Side-chain preferences of a minibinder against ribosomal protein bS18 alanine N-acetyltransferase

The target is a bacterial [ribosomal protein bS18]-alanine N-acetyltransferase, represented by this sequence: MIKKISYCNTNMAQQLADLEKEIFGTAWNKELIKQKINNDEFLYWVYEINSEIVGYLAIQKNFKELHILGIGVKEIFRNQSIAKKLTIELIDYFEESKYEQILLEVRVSNSVAINMYESFGFKHYGVREKYYKNEDANLFRLEKTYV

The starting design is a helical minibinder of 94 residues: MTIEEIQKKGWKIWLIIFKIRRLAEENPNPPSREELIDVLYDLNYVLKQGILDYESDDDDKEFLEEKLNEAKKINKKLQKIYKKFKKEVEEYEN

Predicted structure:
Amino acid sequence: MIKKISYCNTNMAQQLADLEKEIFGTAWNKELIKQKINNDEFLYWVYEINSEIVGYLAIQKNFKELHILGIGVKEIFRNQSIAKKLTIELIDYFEESKYEQILLEVRVSNSVAINMYESFGFKHYGVREKYYKNEDANLFRLEKTYV
Amino acid sequence: MTIEEIQKKGWKIWLIIFKIRRLAEENPNPPSREELIDVLYDLNYVLKQGILDYESDDDDKEFLEEKLNEAKKINKKLQKIYKKFKKEVEEYEN
């Protein structure tokens, strides 16, 4: 079940910190995660199975832009379209919002994420050299569809 | 510094951006607004690159410190422009 989070208690912050560490090898301190989620300038969706957070999508609001900060799914739950479902929720929110673009940076080697973003209509618009320590970032954006 | 200490310092800088960005959104007229917005984007970019994004690894501490130091330099520039902008906001409202 996907939930958009508007408030984060200490238990939820701990689950998110544990998930980030599993996926990326490092995590924000749980007090910082709590502060970030409880800050109106960030948006979070979580995917829950049996009341356990198994996936998340984190967004930063910035002027007329929504910036993807991270998307992750527990390894044992991958290949069940959880990341795609979370991205659909973001896009639905975006289309009804005042925001004009969704932006992201992704490692040039992350072909799985790139293929997913392209399938939703994200367009490549640039490269940032050495954005990551030892790797460039591809820059992608999704703009609103004019009707 | 530990990775946690770097993250805490980066978050403090981000909170400054957030407050200043809100003021810039609410006040479209002051002459220094466009320069302020440009510096806000530069600073946010550096913070995202090293500190705000979730994708990192344990051996990136030196890289994260470099990005924090870059953010501190941009923040000094931001504070000078912000002081000018804030004075202009007061003048436009009076």

The site extends from target E41, F42 and F63, which meet the binder's first two helices, across a strand surface bearing Q60, L69 and E105, to loops around W28 and Y131. The binder loop after helix 2 places its Y54 among target F24, W28 and Y56. All structures and outcomes described here come from computation, and no affinity has been measured. Each mutant is built on the current lead, initially the starting design, and is compared with it. Substitutions are always in the binder.

(1) The first mutant combines W to H at position 14, in helix 1, with D to Q at position 60, in the loop. The tryptophan rests on target F42 and the aspartate on target K133. The pair ranks far lower than the start, and no reliable complex is predicted. Less nonpolar surface against F42 or the loss of an acid beside K133 could be responsible, but the two cannot be separated.

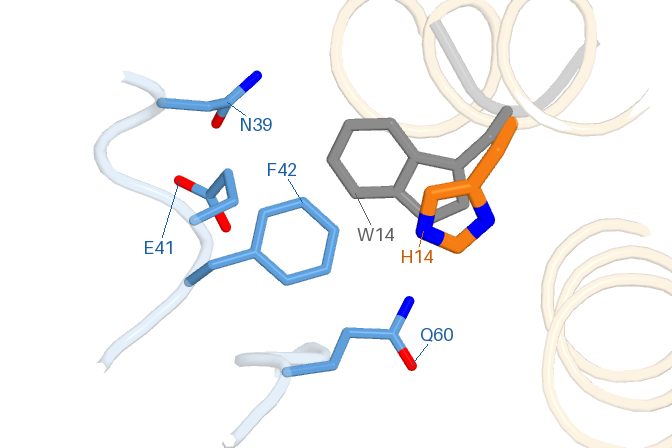
W to H at position 14 is shown near target E41 and F42, with the old side chain gray, the new one orange and target residues blue. Each close-up shows one of several predicted models, with close polar atoms joined by dashes; only those that persist from model to model count as bonds in the text.

(2) D to Y at position 58 accompanies F to L at position 63. The loop aspartate only grazes target G25 and T26, while the helix 3 phenylalanine lies against target Y132 and K133. This mutant comes out far behind in the prediction, with its placement uncertain. Leucine may cover the target loop less well, or tyrosine may disturb the binder's own loop.

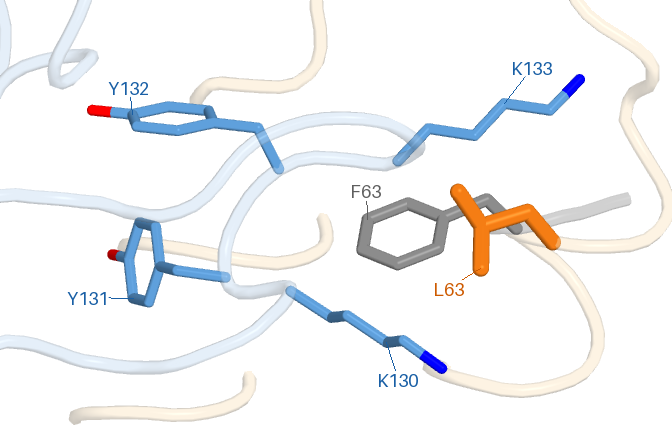
F to L at position 63 appears beside target Y132 and K133.

(3) R to E at position 21 reverses the charge of a helix 1 residue that forms a salt bridge with target E41 and touches target N62 and F63. The substitution is predicted to be very harmful. Although the new contacts cannot be assigned, a likely cause is that attraction to E41 gives way to repulsion between two carboxylates.

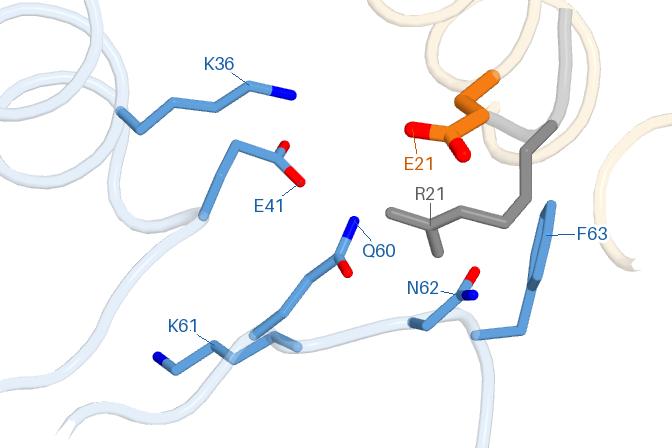
R to E at position 21 is drawn with target E41, N62 and F63.

(4) E to L at position 25, in helix 1, is paired with Y to N at position 41, in helix 2. Both original residues contact target F63, and the tyrosine also reaches target E65. The mutant scores far below the start and has no dependable binding geometry. Altering two neighbours of F63 together may loosen that patch, though neither substitution can be blamed individually.

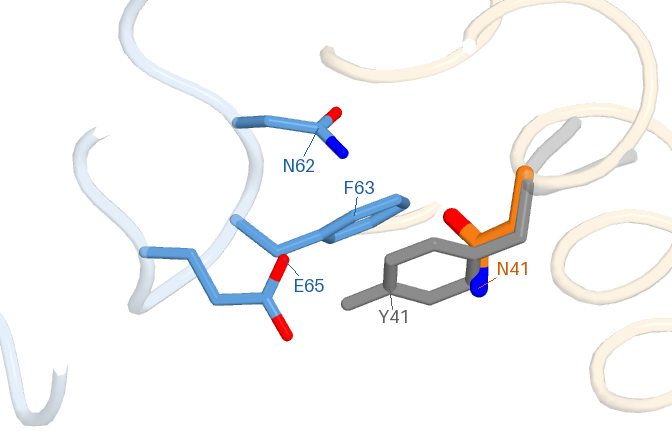
Y to N at position 41 is seen with target N62, F63 and E65.

(5) D to R at position 58 is made alone, replacing the aspartate at the fringe of target G25 and T26. It ranks far worse, and the prediction cannot settle on a bound arrangement. So slight an original contact does not explain the loss. A longer, oppositely charged side chain may be hard to accommodate in these surroundings.

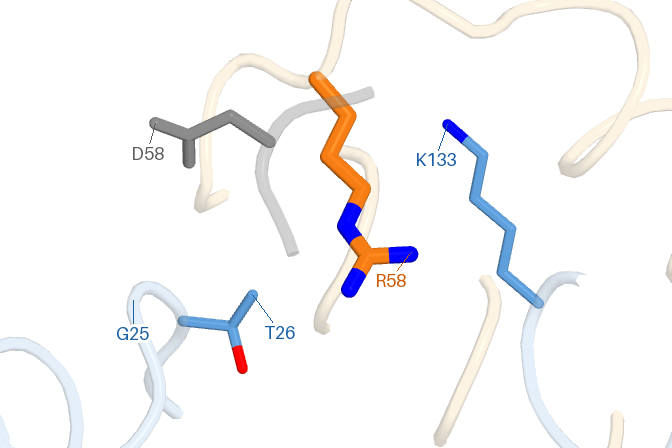
D to R at position 58 is shown with target G25, T26 and K133.

(6) W to F at position 14 exchanges the indole lying on target F42 for a smaller aromatic ring. The mutant ranks higher and becomes the current lead. Phenylalanine keeps the F42 contact and adds target Q60. Elsewhere, binder Q7 gains a hydrogen bond to the backbone of target N29, and binder K48 gains one to target H67. A compact, nonpolar ring may let both helices seat more favourably.

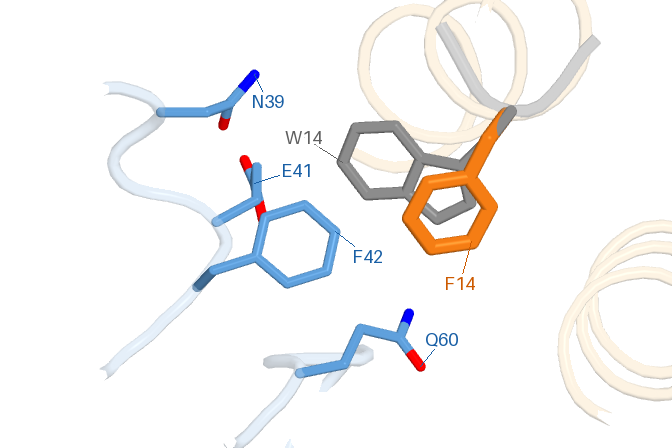
W to F at position 14 appears with target E41, F42 and Q60.

(7) Two loop substitutions follow, E to Q at position 55 and D to R at position 58. In the current lead, the glutamate touches target F24 and hydrogen-bonds to target Y132 and, through a backbone interaction, to target R107. The aspartate leans on target T26. The combination is predicted to be strongly harmful, leaving no trustworthy contacts to examine. Since R58 was already costly on the starting design, the glutamine's own effect is unclear.

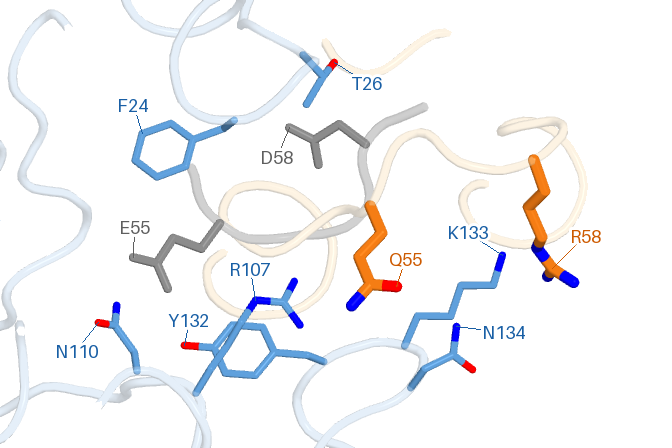
E to Q at position 55 and D to R at position 58 are drawn with target F24, T26, R107 and Y132.

(8) In helix 2, Y to I at position 45 comes with K to H at position 48. The tyrosine lies along target R128 and Y131, and the lysine contacts target L69, hydrogen-bonds to H67 and pairs with the charge of E105. This mutant scores far below the current lead, its orientation unresolved. Histidine, shorter and mostly neutral, probably cannot sustain the salt bridge, and isoleucine lacks a flat aromatic face. Either could account for the result.

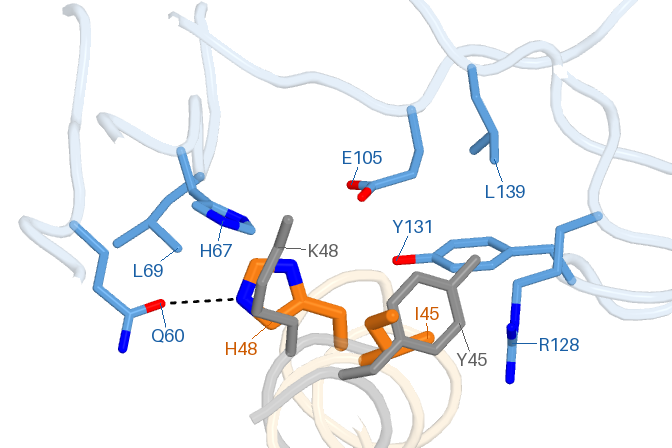
Y to I at position 45 and K to H at position 48 are shown with target H67, E105, R128 and Y131.

(9) D to R at position 58 is now the sole substitution on the F14 background, where the aspartate contacts target T26. It comes out far behind in the prediction, without a credible complex. The smaller ring at position 14 is evidently not enough to make this arginine acceptable.

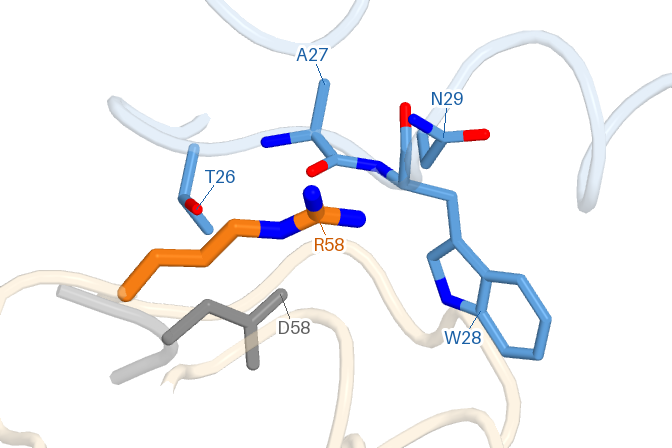
D to R at position 58 is seen near target T26, A27 and W28.

(10) Q to F at position 7 replaces a helix 1 amide that hydrogen-bonds to the backbone of target A27 and N29. The mutant ranks much lower, and the ring cannot be placed with any certainty. Phenylalanine probably brings too much bulk against this target loop while offering its polar backbone no partner.

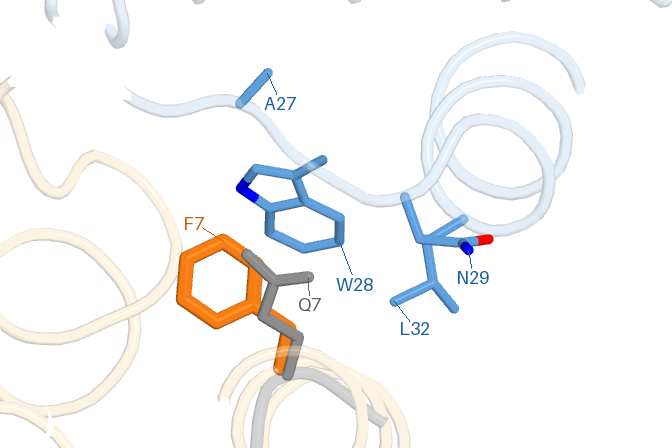
Q to F at position 7 appears alongside target A27, W28 and N29.

(11) N to L at position 44 alters the helix 2 residue that hydrogen-bonds to target Q60. The result ranks far worse than the current lead, and its interface is ill defined. Because leucine is broadly similar in shape but nonpolar, the likely cost is leaving the Q60 amide without its partner.

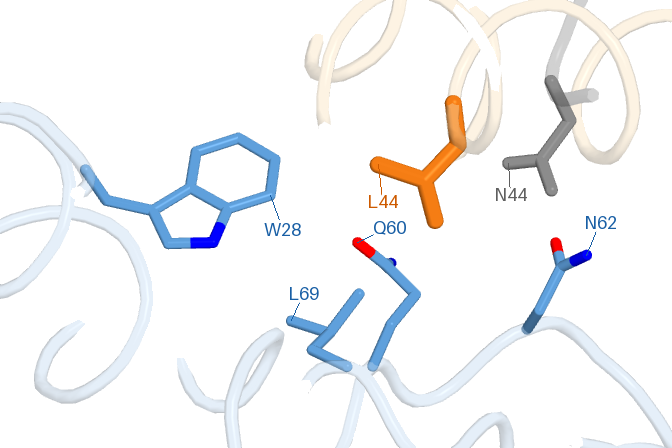
N to L at position 44 is drawn with target Q60, N62 and L69.

(12) F to A at position 18 removes a helix 1 ring that sits against target E41 and F42. The substitution is predicted to be helpful and joins F14 in the current lead. Alanine retains only the E41 contact, but binder W11, F14 and L40 now reach target N39, E41 and F63, respectively. Binder Q7 and R21 give up their hydrogen bonds to the target backbone. The ring may have been obstructing a better fit for its neighbours.

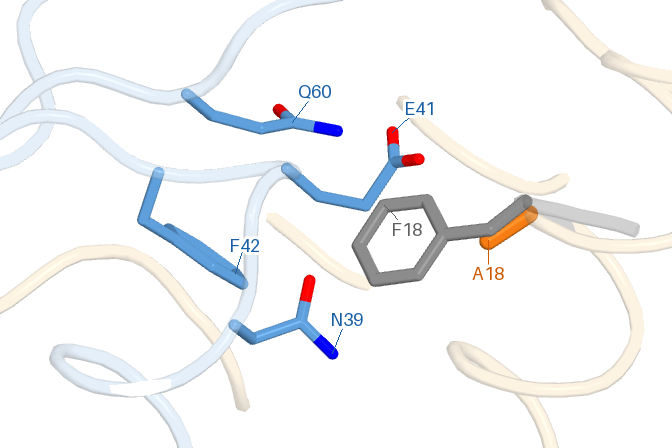
F to A at position 18 is shown with target N39, E41 and F42.

(13) D to R at position 58 is applied to the design carrying F14 and A18, in which the aspartate just brushes target T26. The mutant scores far below the current lead and yields no convincing placement. Its contacts therefore offer no explanation, but the altered packing of helix 1 does not appear to relieve the difficulty.

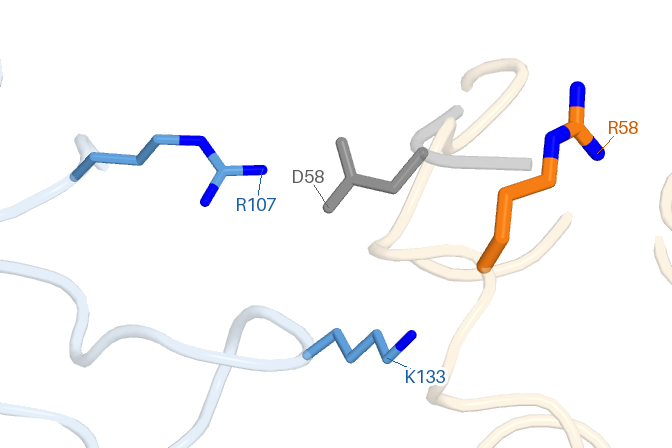
D to R at position 58 appears with target R107 and K133.

(14) I to F at position 51, late in helix 2, is combined with D to R at position 58. The isoleucine rests against target W28 and makes a backbone hydrogen bond to it, while the aspartate scarcely meets target T26. The pair comes out ahead in the prediction, and both substitutions enter the current lead. Binder F51 leaves W28 and makes a backbone hydrogen bond to target K36, while R58 lies against target T26 and W28 and forms a salt bridge with target E20. Binder R22 gains a salt bridge to target D40, and binder Y54 loses its hydrogen bond to E20. Only position 51 distinguishes this mutant from the preceding one, so phenylalanine appears to make the arginine usable, perhaps by freeing W28. Its value without the arginine is untested.

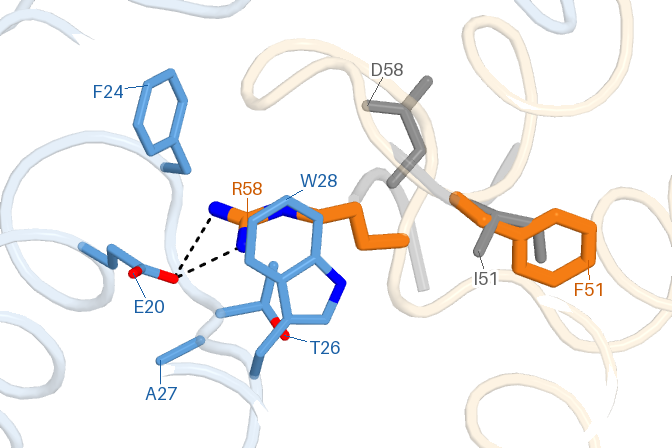
I to F at position 51 and D to R at position 58 are drawn with target E20, T26 and W28.

(15) Y to D at position 41 replaces the ring touching target F63 and E65 with a short acid. The substitution is predicted to be harmless but brings no clear gain, so the current lead stands. Aspartate only skims target N62 and F63, and hydrogen bonds from binder Q49 to the target K130 backbone and from binder Y54 to target Y44 disappear. The ring seems dispensable here, possibly because other binder residues also cover F63.

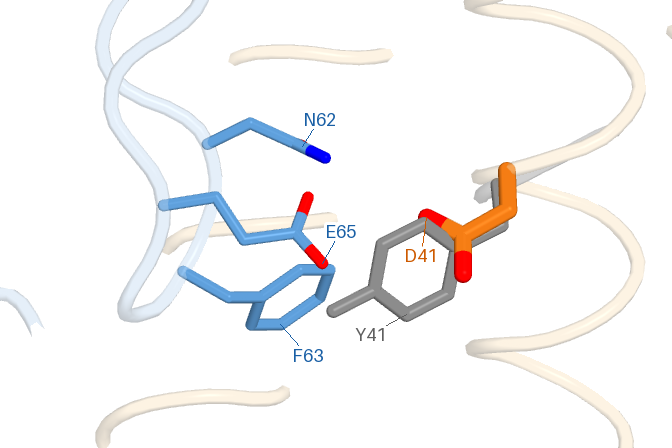
Y to D at position 41 is seen beside target N62, F63 and E65.

(16) D to N at position 59 neutralises a loop residue in contact with target T26. The mutant ranks about level with the current lead and is not carried forward. Asparagine keeps the T26 contact, although binder Q49 loses its hydrogen bond to the target K130 backbone. Charge probably matters little at this position.

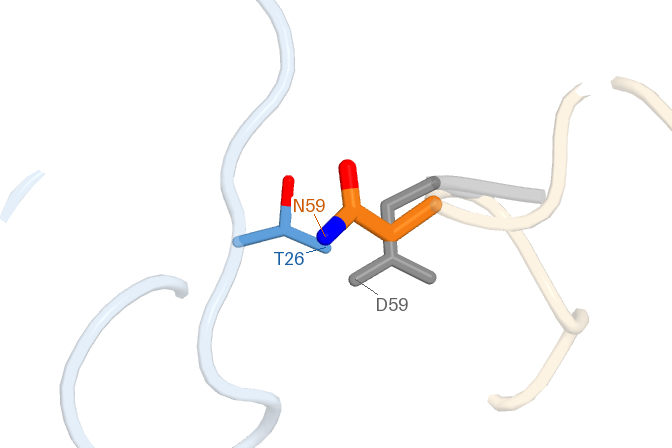
D to N at position 59 is shown next to target T26.

The best design overall is mutant 14, which ranks far higher than the start and has a confidently predicted interface. It carries W to F at position 14, F to A at position 18, I to F at position 51 and D to R at position 58.

Its sequence is: MTIEEIQKKGWKIFLIIAKIRRLAEENPNPPSREELIDVLYDLNYVLKQGFLDYESDRDDKEFLEEKLNEAKKINKKLQKIYKKFKKEVEEYEN

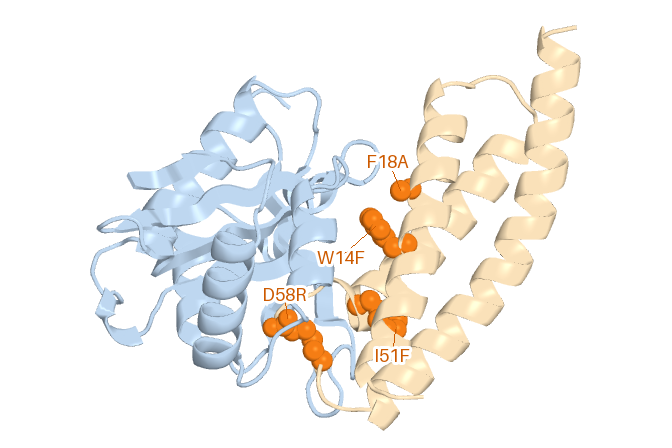
The final complex shows the target in pale blue and the binder in pale orange, with side chains that differ from the start as orange spheres.

Against this target, the predictions favour moderate bulk opposite target E41 and F42, with phenylalanine at binder position 14 and alanine at 18. They also favour matched polar groups: a positive side chain at 21 for target E41, and amides at 44 for target Q60 and at 7 beside the target W28 loop. Arginine at 58, reaching target E20, is favoured only together with phenylalanine at 51. Binder Y45 and K48 are worth retaining, though they were changed only as a pair, and binder W11 and Y54 make broad modelled contacts but were never varied. Positions 41 and 59 tolerate aspartate and asparagine, respectively. The clearest things to avoid are an acid at 21, phenylalanine at 7, leucine at 44, and arginine at 58 while position 51 remains isoleucine.